The surface that this antibody covered was made largely of loops, with short stretches of helix and strand around them. It belonged to TsaE, a tRNA threonylcarbamoyladenosine biosynthesis protein from Bdellovibrionales, and it mixed acidic side chains with hydrophobic ones.

Target sequence: MSDKKSLFQFEVDQISDYQKIIHAMKAFLSVKTCVLLHGDLAAGKTTFVQEFCRSFAIENVSSPTFSIHQSYKNTQIQIDHFDLYRLENAEDIETSGLWDVFAKDRGLIFIEWPSRIEIQDLPLDWKLFDVQFQVVSGEKRIVTVNLLN

Starting antibody Fv: VH: EVQLQESGPSLVKPSQTLSLTCSVTGDSVTDSGASWIRKFPGNKLEYMGYINFNGNTYYHPSLKSRISITRDTSKNQHYLQLSSVTTEDTATYYCANNGGGYWGEGTLVTVSA VL: DIVLTQSPATLSVTPGDSVSLSCRASQSVKRQLHWYQQKSHESPRLLIKYASILESGIPSRFSGSGSGTDFTLSINSVETEDFGMYFCQQFMIKTLTFGGGTKLEIK

Backbone model:
């Protein structure tokens, strides 16, 4: 029943508070890491990815809600950011390029709205984080980080 | 450069427990996981089980009552235990990373009275 | 369990021939299928990831295709070093399984 391991829980009152979570997570990243982002619209998922990218000196990160996939790269890291909200079936997932990204030898993948895929479909050799965003009030969030595998 | 090496006995008697070690260099056992695979006479491969990044394990249903996969992070090793062996457990045993890109050389284990 | 059925069981060819090896899954594994080569007295070597992605260092005469339940490994112009066993392996479900293998041998 408990396949996942709870790592952290943080209260977030402002955007800069995400850096504490990101710093904590960086100690657990592997060469192949996937981060599943759960939360309602406007819960902070895209902002979290933007702050994660900023921590690697990657700026001007845009939301992939309409484009499905955004990719960012520098000398340190390759980041792929997917938003599956608009995808409805397995054929949509196949044509999104998601599996081609998982075939790479390294990288950091962020997936918003991961309920569109089955977690057991994800490759065994990618480290899987589960990040839950719970809106408490206005700007306040509770963010919970789990290691699924 | 990641390297894996199996070690353990080459001969085990029926009803005993087979114990093998996989020593890992060039990577941490917590950053790659580990899989155990065996090859039977006749060239059939069986995926026996794996251990994940968080230490959780999966075992093939046919082996679930007899198999244990563990690790020691301080020694950077994985372990396979297979209890109550019979001659049908005679095989070459491999450890590999969970992605399948790195395999040990394999070790032949014969189960014989 | 997901059963992978490989055919043919044995394929005898002359170097220079082009061949195709089949792997059929008992239920969809989407693209979560790898191909391995194992030569005599060697460990398996990963050839193809995710049905069609060539592993780094593998010659371009190898290619993979298919999705769902039907998969093909193709070798264009077989070389003498290609003889050996070929296995498919699914990783979609935690009941990870290998196919029965195809032996590629010299005619």
């Amino acid at each position: 029943m408990s396949d996942k391991k709870s790592l952290f829980q943080f209260e977030v009152d402002q955007i800069s508070d995400y850096q504490k979570i990101i710093h904590a997570m960086k100690a657990f990243l592997s060469v192949k890491t996937c981060v599943l982002l759960h939360g309602d619209l406007a819960a902070g998922k895209t902002t979290f990815v933007q702050e994660f990218c900023r921590s690697f000196a990657i700026e001007n990160v845009s939301s992939p809600t309409f484009s499905i996939h955004q990719s960012y790269k520098n000398t340190q890291i390759q980041i792929d950011h997917f938003d599956l909200y608009r995808l409805e079936n397995a054929e949509d997932i196949e044509t999104s390029g998601l599996w081609d990204v998982f075939a790479k030898d390294r990288g950091l993948i962020f997936i918003e709205w991961p309920s569109r895929i089955e977690i057991q479909d994800l490759p065994l050799d990618w480290k899987l984080f589960d990040v839950q965003f719970q809106v408490v009030s206005g700007e306040k969030r509770i963010v919970t980080v789990n290691l699924l595998n | 450069e990641v390297q894996l090496q199996e070690s353990g006995p080459s001969l085990v008697k029926p009803s005993q427990t087979l114990s093998l070690t996989c020593s890992v260099t060039g990577d941490s056992v917590t950053d790659s996981g580990a899989s155990w695979i065996r090859k039977f006479p006749g060239n059939k491969l069986e995926y026996m089980g794996y251990i994940n990044f968080n230490g959780n394990t999966y075992y093939h249903p046919s082996l679930k009552s007899r198999i244990s996969i563990t690790r020691d992070t301080s020694k950077n090793q994985h372990y396979l235990q297979l209890s109550s062996v019979t001659t049908e457990d005679t095989a070459t045993y491999y450890c590999a990373n969970n992605g399948g890109g790195y395999w040990g050389e394999g070790t032949l284990v014969t189960v014989s009275a | 369990d997901i059963v992978l059925t490989q055919s043919p069981a044995t394929l005898s060819v002359t170097p220079g021939d082009s061949v195709s090896l089949s792997c059929r899954a008992s239920q969809s594994v989407k693209r979560q299928l790898h191909w391995y080569q194992q030569k005599s007295h060697e460990s398996p070597r990963l050839l193809i990831k995710y049905a069609s992605i060539l592993e780094s260092g593998i010659p371009s005469r190898f290619s993979g295709s298919g999705s769902g339940t039907d998969f093909t490994l193709s070798i264009n112009s077989v070389e003498t070093e290609d003889f050996g066993m070929y296995f498919c392996q699914q990783f979609m479900i935690k009941t990870l399984t290998f196919g029965g293998g195809t032996k590629l041998e010299i005619k």

All the structures and outcomes we will look at were computed, not measured, with changes in binding taken from how a structure predictor rated each variant's interface. Numbering runs sequentially along each chain. Antibody residues carry the label VH or VL, and residues without one belong to the target.

At the start, VH F53 in CDR-H2 lay against D125, W126, K127 and the terminal N149, while its neighbors reached D3. VL Y50 covered F102, A103 and P123, and VL K30, R31 and K49 paired with D121, D100 and D105, respectively. Each round then mutated the current lead, the best design up to that point.

## Round 1: VH 33 and 54

Two VH mutations, G to L at position 33 and N to S at position 54, came out ahead in the prediction, and the variant became the current lead.

In CDR-H1, the glycine had made no lasting contact, whereas leucine rested against L124 and D125. In CDR-H2, serine kept the hydrogen bonds to the backbone of N149 but gave up asparagine's other contacts. Meanwhile VH N52, N56 and Y58 gained hydrogen bonds to D3. Covering the hydrophobic L124 was a plausible benefit, though the two mutations were not separated.

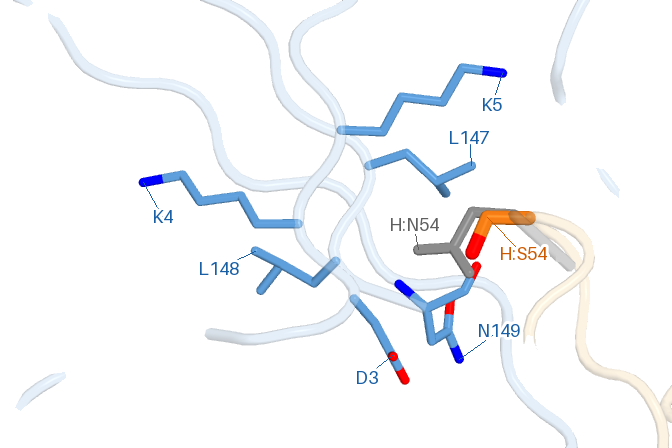
The N to S mutation at VH 54 is shown near D3, L147 and N149, with the old side chain gray, the new one orange and target residues blue. In every panel, a dashed line is a polar contact in that particular model; a bond that most other predictions lack is treated as absent in the text.

## Round 2: VH 54 and 58

With S to T at VH position 54 and Y to R at VH position 58, predicted binding was weaker, so the current lead stayed.

Threonine added contacts with K5, L147 and the backbone of D3. Arginine replaced tyrosine's hydrogen bond to D3 with a salt bridge. Both looked like gains, and the contacts did not explain the decline.

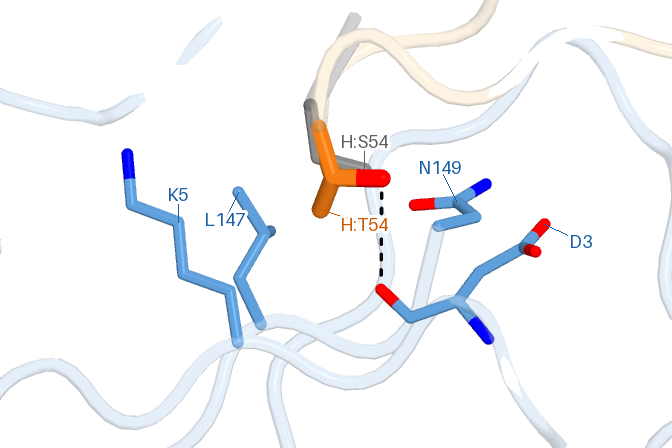
The S to T mutation at VH 54 is drawn with D3, K5, L147 and N149.

## Round 3: VH 32 and VL 91

Next came S to H at VH position 32 and F to N at VL position 91. The pair scored above the current lead and replaced it.

Neither residue at VH 32 held a steady contact, and both residues at VL 91, in CDR-L3, only grazed L124. Elsewhere, VH S54 settled against L147. The benefit may have been indirect, perhaps through loop shape, but the contacts offered no clear account.

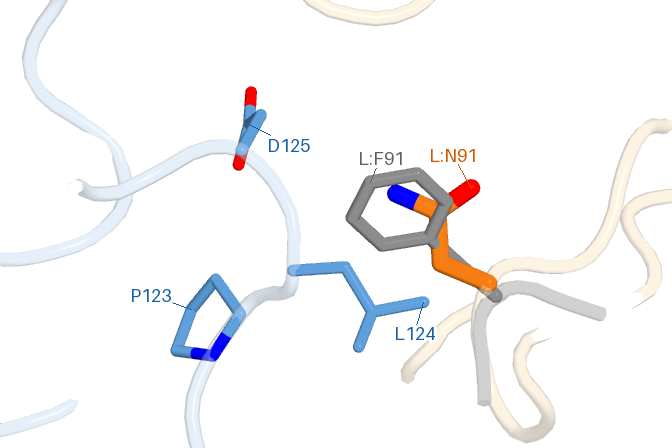
The F to N mutation at VL 91 appears beside P123, L124 and D125.

## Round 4: VH 53 and 56

The predicted effect of F to Y at VH position 53 together with N to H at VH position 56 was negative, and both were dropped.

Tyrosine kept phenylalanine's packing partners, reached L147 and formed a hydrogen bond to the backbone of D125. However, the backbone hydrogen bond between VH 53 and N149 disappeared. Histidine still held D3 and added a bond to the backbone of S2. The new polar contacts may not have made up for the lost backbone pairing.

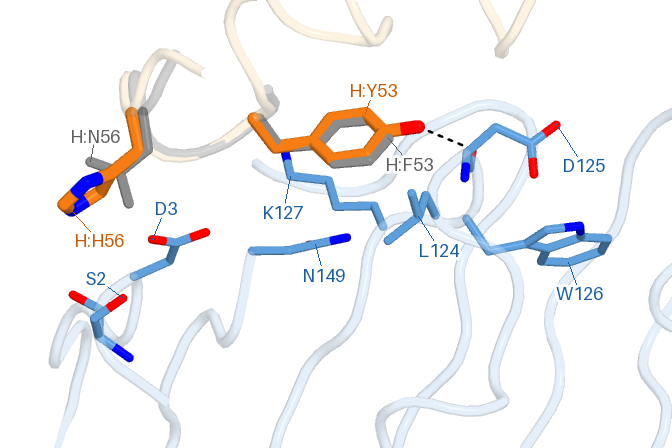
The mutations F to Y at VH 53 and N to H at VH 56 are shown with S2, D3, L124 through K127, and N149.

## Round 5: VH 27 and 33

Changing D to E at VH position 27 and L to T at VH position 33 put the variant far behind in the prediction.

VH 27 lost only a marginal contact with V31. At VH 33, the shorter, more polar threonine just brushed L124, where leucine had covered both L124 and D125. VH N52 also let go of D3 and N149, and VH F53 lost its backbone bond to N149. I would infer that the leucine helped seat CDR-H2 as well. The current lead kept it.

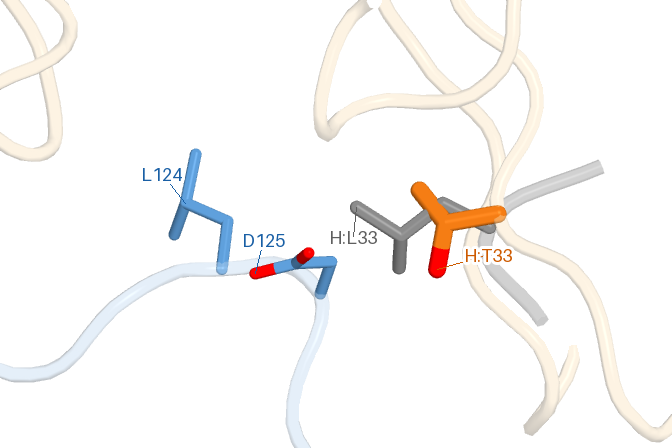
The L to T mutation at VH 33 is seen next to L124 and D125.

## Round 6: VH 31 and VL 96

D to K at VH position 31, combined with L to K at VL position 96, was expected to reduce affinity sharply and was discarded.

The aspartate had rested against S30, and the leucine had sat at the fringe of L124. The variant could not be placed reliably on the target, so its contacts were unknown. Lysine at VH 31 might have been repelled by the nearby K127, or lysine at VL 96 might have put a charge in hydrophobic surroundings.

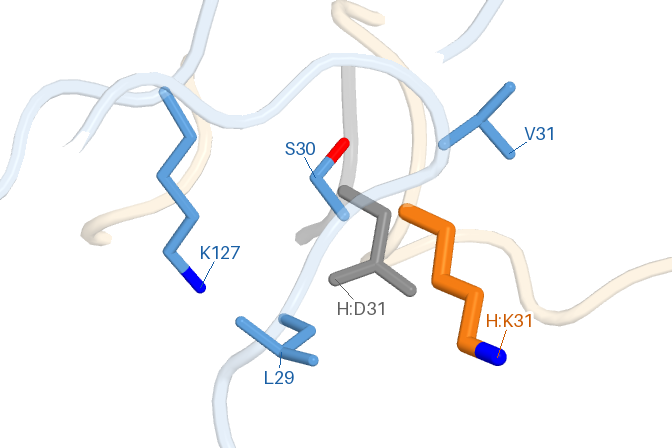
The D to K mutation at VH 31 is drawn with L29, S30, V31 and K127.

## Round 7: VH 53 and VL 31

Predicted binding was much weaker after F to I at VH position 53 and R to K at VL position 31, and neither was kept.

Of phenylalanine's partners, isoleucine retained only K127, and the neighboring VH N52 and S54 lost bonds to D3. In CDR-L1, arginine had formed a salt bridge with E94 and leaned on W99, while lysine merely touched E94. A branched side chain probably could not replace the broad face of a ring, although both sites lost contacts.

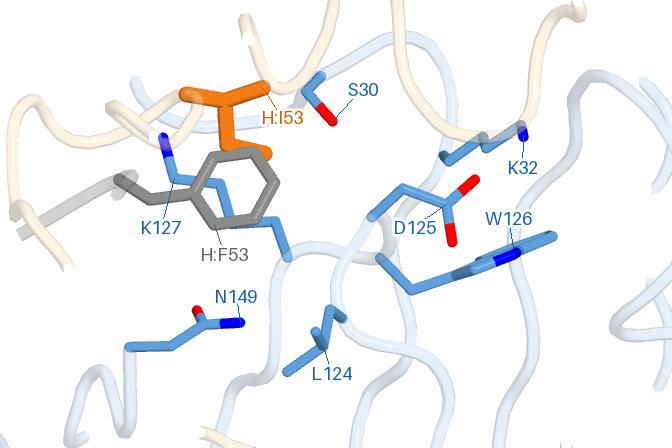
The F to I mutation at VH 53 is shown among S30, K32, L124 through K127, and N149.

## Round 8: VL 32, 53 and 91

This round changed Q to I at position 32, I to V at position 53 and N to V at position 91, all in VL. Predicted binding was essentially unchanged, and the current lead stood.

VL 32 traded a hydrogen bond to the backbone of D121 for nonpolar contact with L122 and P123. VL 53 stayed against A103, and VL 91 gained a backbone bond to L124 and contact with D125. Across the interface, VH N52 slipped off N149 and VH S54 lost its bond to D3. Gains and losses may have cancelled.

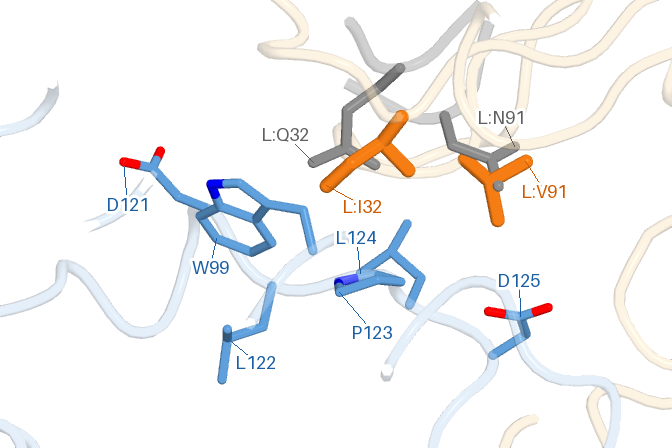
The mutations Q to I at VL 32 and N to V at VL 91 appear with W99 and D121 through D125.

## Round 9: VH 52 and VL 31

A variant with N to Y at VH position 52 and R to Y at VL position 31 scored far below the current lead and was set aside.

The asparagine had bonded to D3 and touched N149, and the arginine had engaged E94 and W99. No trustworthy binding position emerged for the variant. Tyrosine could have crowded the first site, and it removed the positive charge from the second, so either mutation could have been responsible.

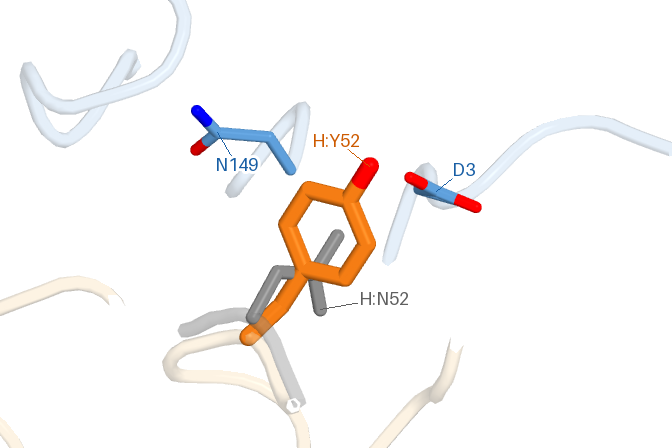
The N to Y mutation at VH 52 is shown near D3 and N149, with the variant overlaid on the earlier design's pose.

## Round 10: VH 32, 33 and 54

Here VH received H to N at position 32, L to G at position 33 and S to N at position 54. The predicted effect was strongly negative, leaving the current lead in place.

VH 32 still had no steady partner. The other two mutations restored the starting residues, and much of the starting contact pattern returned. Glycine lost L124 and D125, and VH N52, N56 and Y58 lost their hydrogen bonds to D3. Since asparagine at VH 54 kept all of serine's contacts, this pointed, like round 5, toward the leucine, without isolating it.

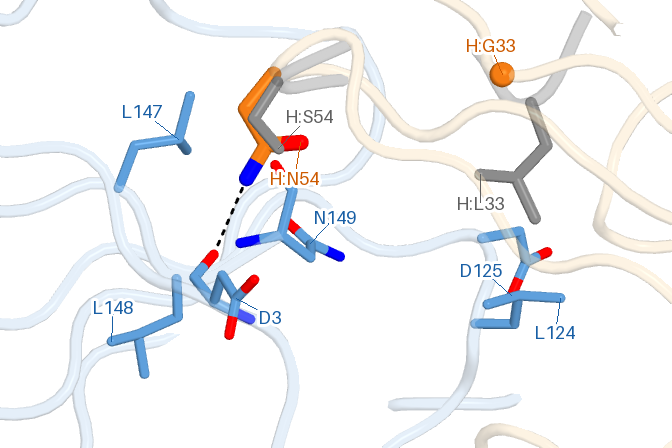
The mutations S to N at VH 54 and L to G at VH 33 are drawn with D3, L124, D125 and L147 through N149.

## Round 11: VH 58 and VL 31

Y to L at VH position 58 and R to P at VL position 31 came out behind in the prediction and were not carried forward.

Leucine could not supply tyrosine's hydrogen bond to D3, and VH N52, S54 and N56 lost bonds to that residue too. Proline stayed against W99 but gave up the salt bridge to E94. New packing by VL I53 and I93 apparently did not compensate for releasing these acidic residues.

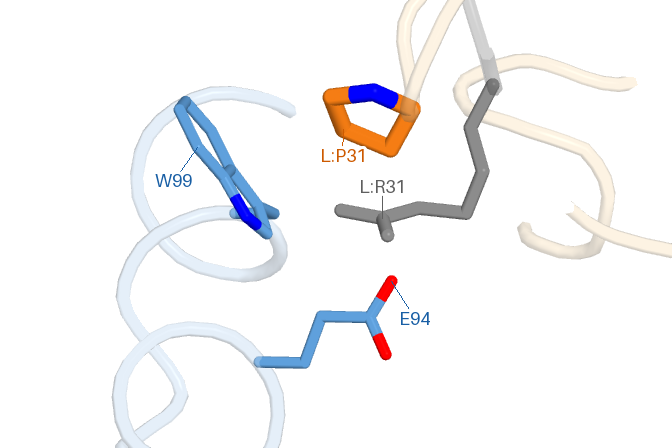
The R to P mutation at VL 31 is seen beside E94 and W99.

## Round 12: VH 53 and 56

The mutations F to W at VH position 53 and N to S at VH position 56 were expected to reduce affinity, so the current lead remained.

Tryptophan covered the same residues as phenylalanine and hydrogen bonded to N149, but the backbone-to-backbone bond was gone, as with tyrosine and isoleucine. Serine kept a bond to D3 without asparagine's packing. VH N52 and S54 also lost contacts, suggesting that the larger ring may have displaced the loop.

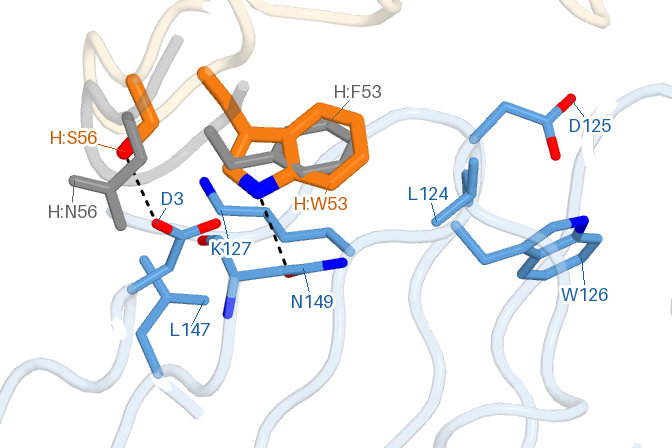
The mutations F to W at VH 53 and N to S at VH 56 are shown with D3, L124 through K127, L147 and N149.

## Round 13: VH 58, VL 30 and VL 53

Predicted binding was stronger with Y to H at VH position 58, K to N at VL position 30 and I to T at VL position 53. All three entered the current lead.

Histidine preserved the hydrogen bond to D3 with a smaller ring. VL 30 gave up its salt bridge to D121, and VL 53 drew back from A103, as did VL K49. In exchange, VL Q32 met P123 and VL M92 met D121. The light chain may have settled better against that loop, but no single mutation could be credited.

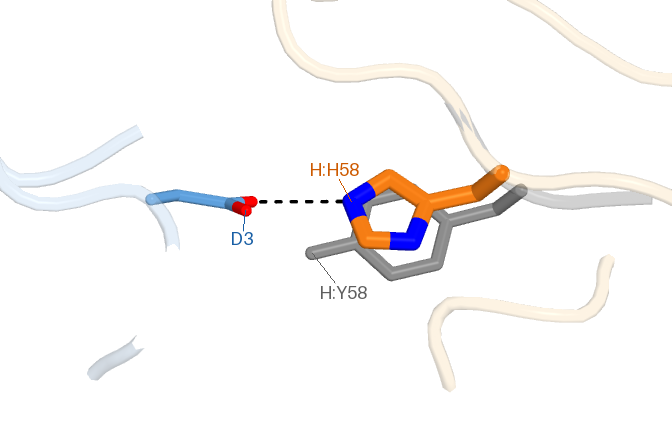
The Y to H mutation at VH 58 appears next to D3.

## Round 14: VL 92 and 93

In CDR-L3, M to I at VL position 92 and I to L at VL position 93 scored below the current lead and were rejected.

Methionine had lain against D121, whereas isoleucine only skimmed Q120 and D121. VL 93 shifted from the edge of L124 onto Q120. Farther away, VH G99 lost its backbone hydrogen bond to K32, and VL K94 left L124. Branching at VL 92 may have disturbed the loop's fit.

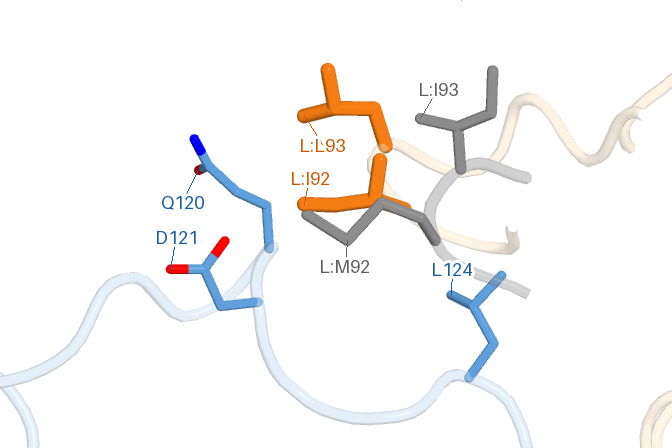
The mutations M to I at VL 92 and I to L at VL 93 are drawn with Q120, D121 and L124.

## Round 15: VH 58 and VL 92

For H to N at VH position 58 with M to I at VL position 92, the predicted effect was negative, and the current lead was retained.

Asparagine made no steady contact, perhaps being too short to reach D3 as histidine had. Isoleucine did rest against D121 this time, yet the contacts of VH G99 with K32 and VL K94 with L124 were again lost.

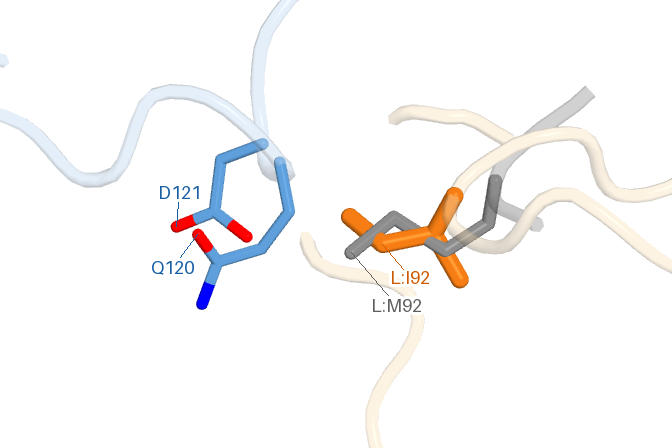
The M to I mutation at VL 92 is shown near Q120 and D121.

## Round 16: VL 31, 92 and 93

Three VL mutations, R to K at position 31, M to I at position 92 and I to L at position 93, came out behind in the prediction and were left out.

Arginine had bridged both E94 and D100, as its broad guanidinium group allows, while lysine reached only E94. VL 92 still touched D121, and VL 93 still grazed L124. The VH G99 and VL K94 contacts vanished once more. Their loss accompanied every isoleucine at VL 92, which implicated that mutation, though it was never tested alone.

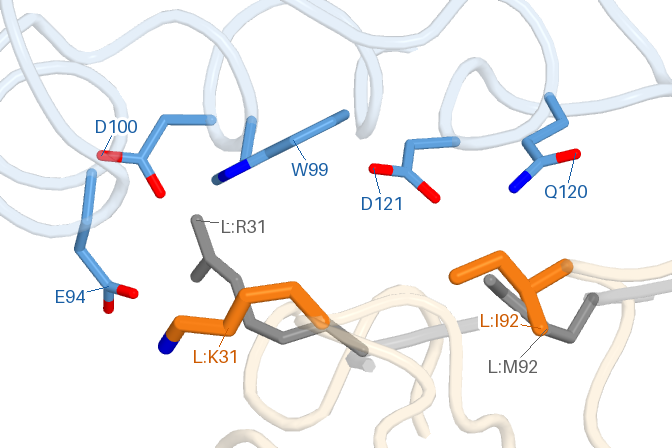
The mutations R to K at VL 31 and M to I at VL 92 appear with E94, W99, D100, Q120 and D121.

## What the target asked for

The best design was the one from round 13. It carried H32, L33, S54 and H58 in VH, and N30, T53 and N91 in VL. Its interface was confidently modelled, and its predicted binding was far stronger than at the start.

Final antibody Fv: VH: EVQLQESGPSLVKPSQTLSLTCSVTGDSVTDHLASWIRKFPGNKLEYMGYINFSGNTHYHPSLKSRISITRDTSKNQHYLQLSSVTTEDTATYYCANNGGGYWGEGTLVTVSA VL: DIVLTQSPATLSVTPGDSVSLSCRASQSVNRQLHWYQQKSHESPRLLIKYASTLESGIPSRFSGSGSGTDFTLSINSVETEDFGMYFCQQNMIKTLTFGGGTKLEIK

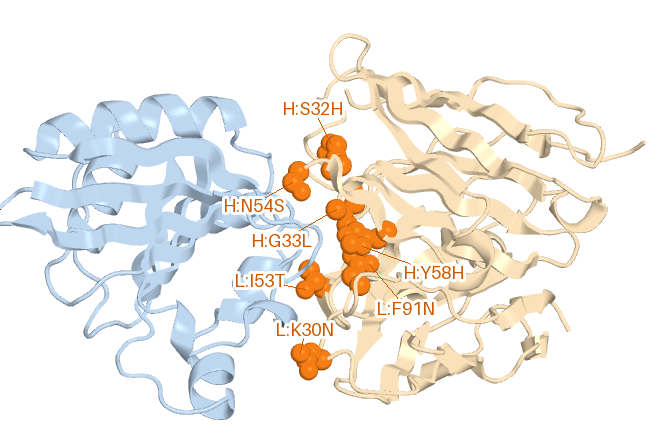
The whole final complex is shown with the target pale blue, the antibody pale orange and the side chains that differ from the start as orange spheres.

Because mutations came in groups, the lessons for individual positions are inferences. In VH, the predictions favored leucine at 33 to cover L124 and D125, and phenylalanine at 53 to span D125, W126, K127 and N149 while keeping its backbone bond. Around D3, they favored compact hydrogen-bonding residues: VH N52, S54, N56 and H58.

In VL, they favored arginine at 31 facing E94 and D100, and flexible methionine at 92 against D121. VL Y50, over F102, A103 and P123, remained part of the interface but was never varied. The salt bridge from VL 30 appeared dispensable.

The predictions argued against shrinking VH 33, replacing VH F53 or VL R31, and putting isoleucine at VL 92. They also disfavored the paired lysines at VH 31 and VL 96, and the paired tyrosines at VH 52 and VL 31. An extra hydrogen bond or salt bridge was no guarantee of progress, and the favored designs kept the hydrophobic cover on L124 together with the polar network around D3 and N149.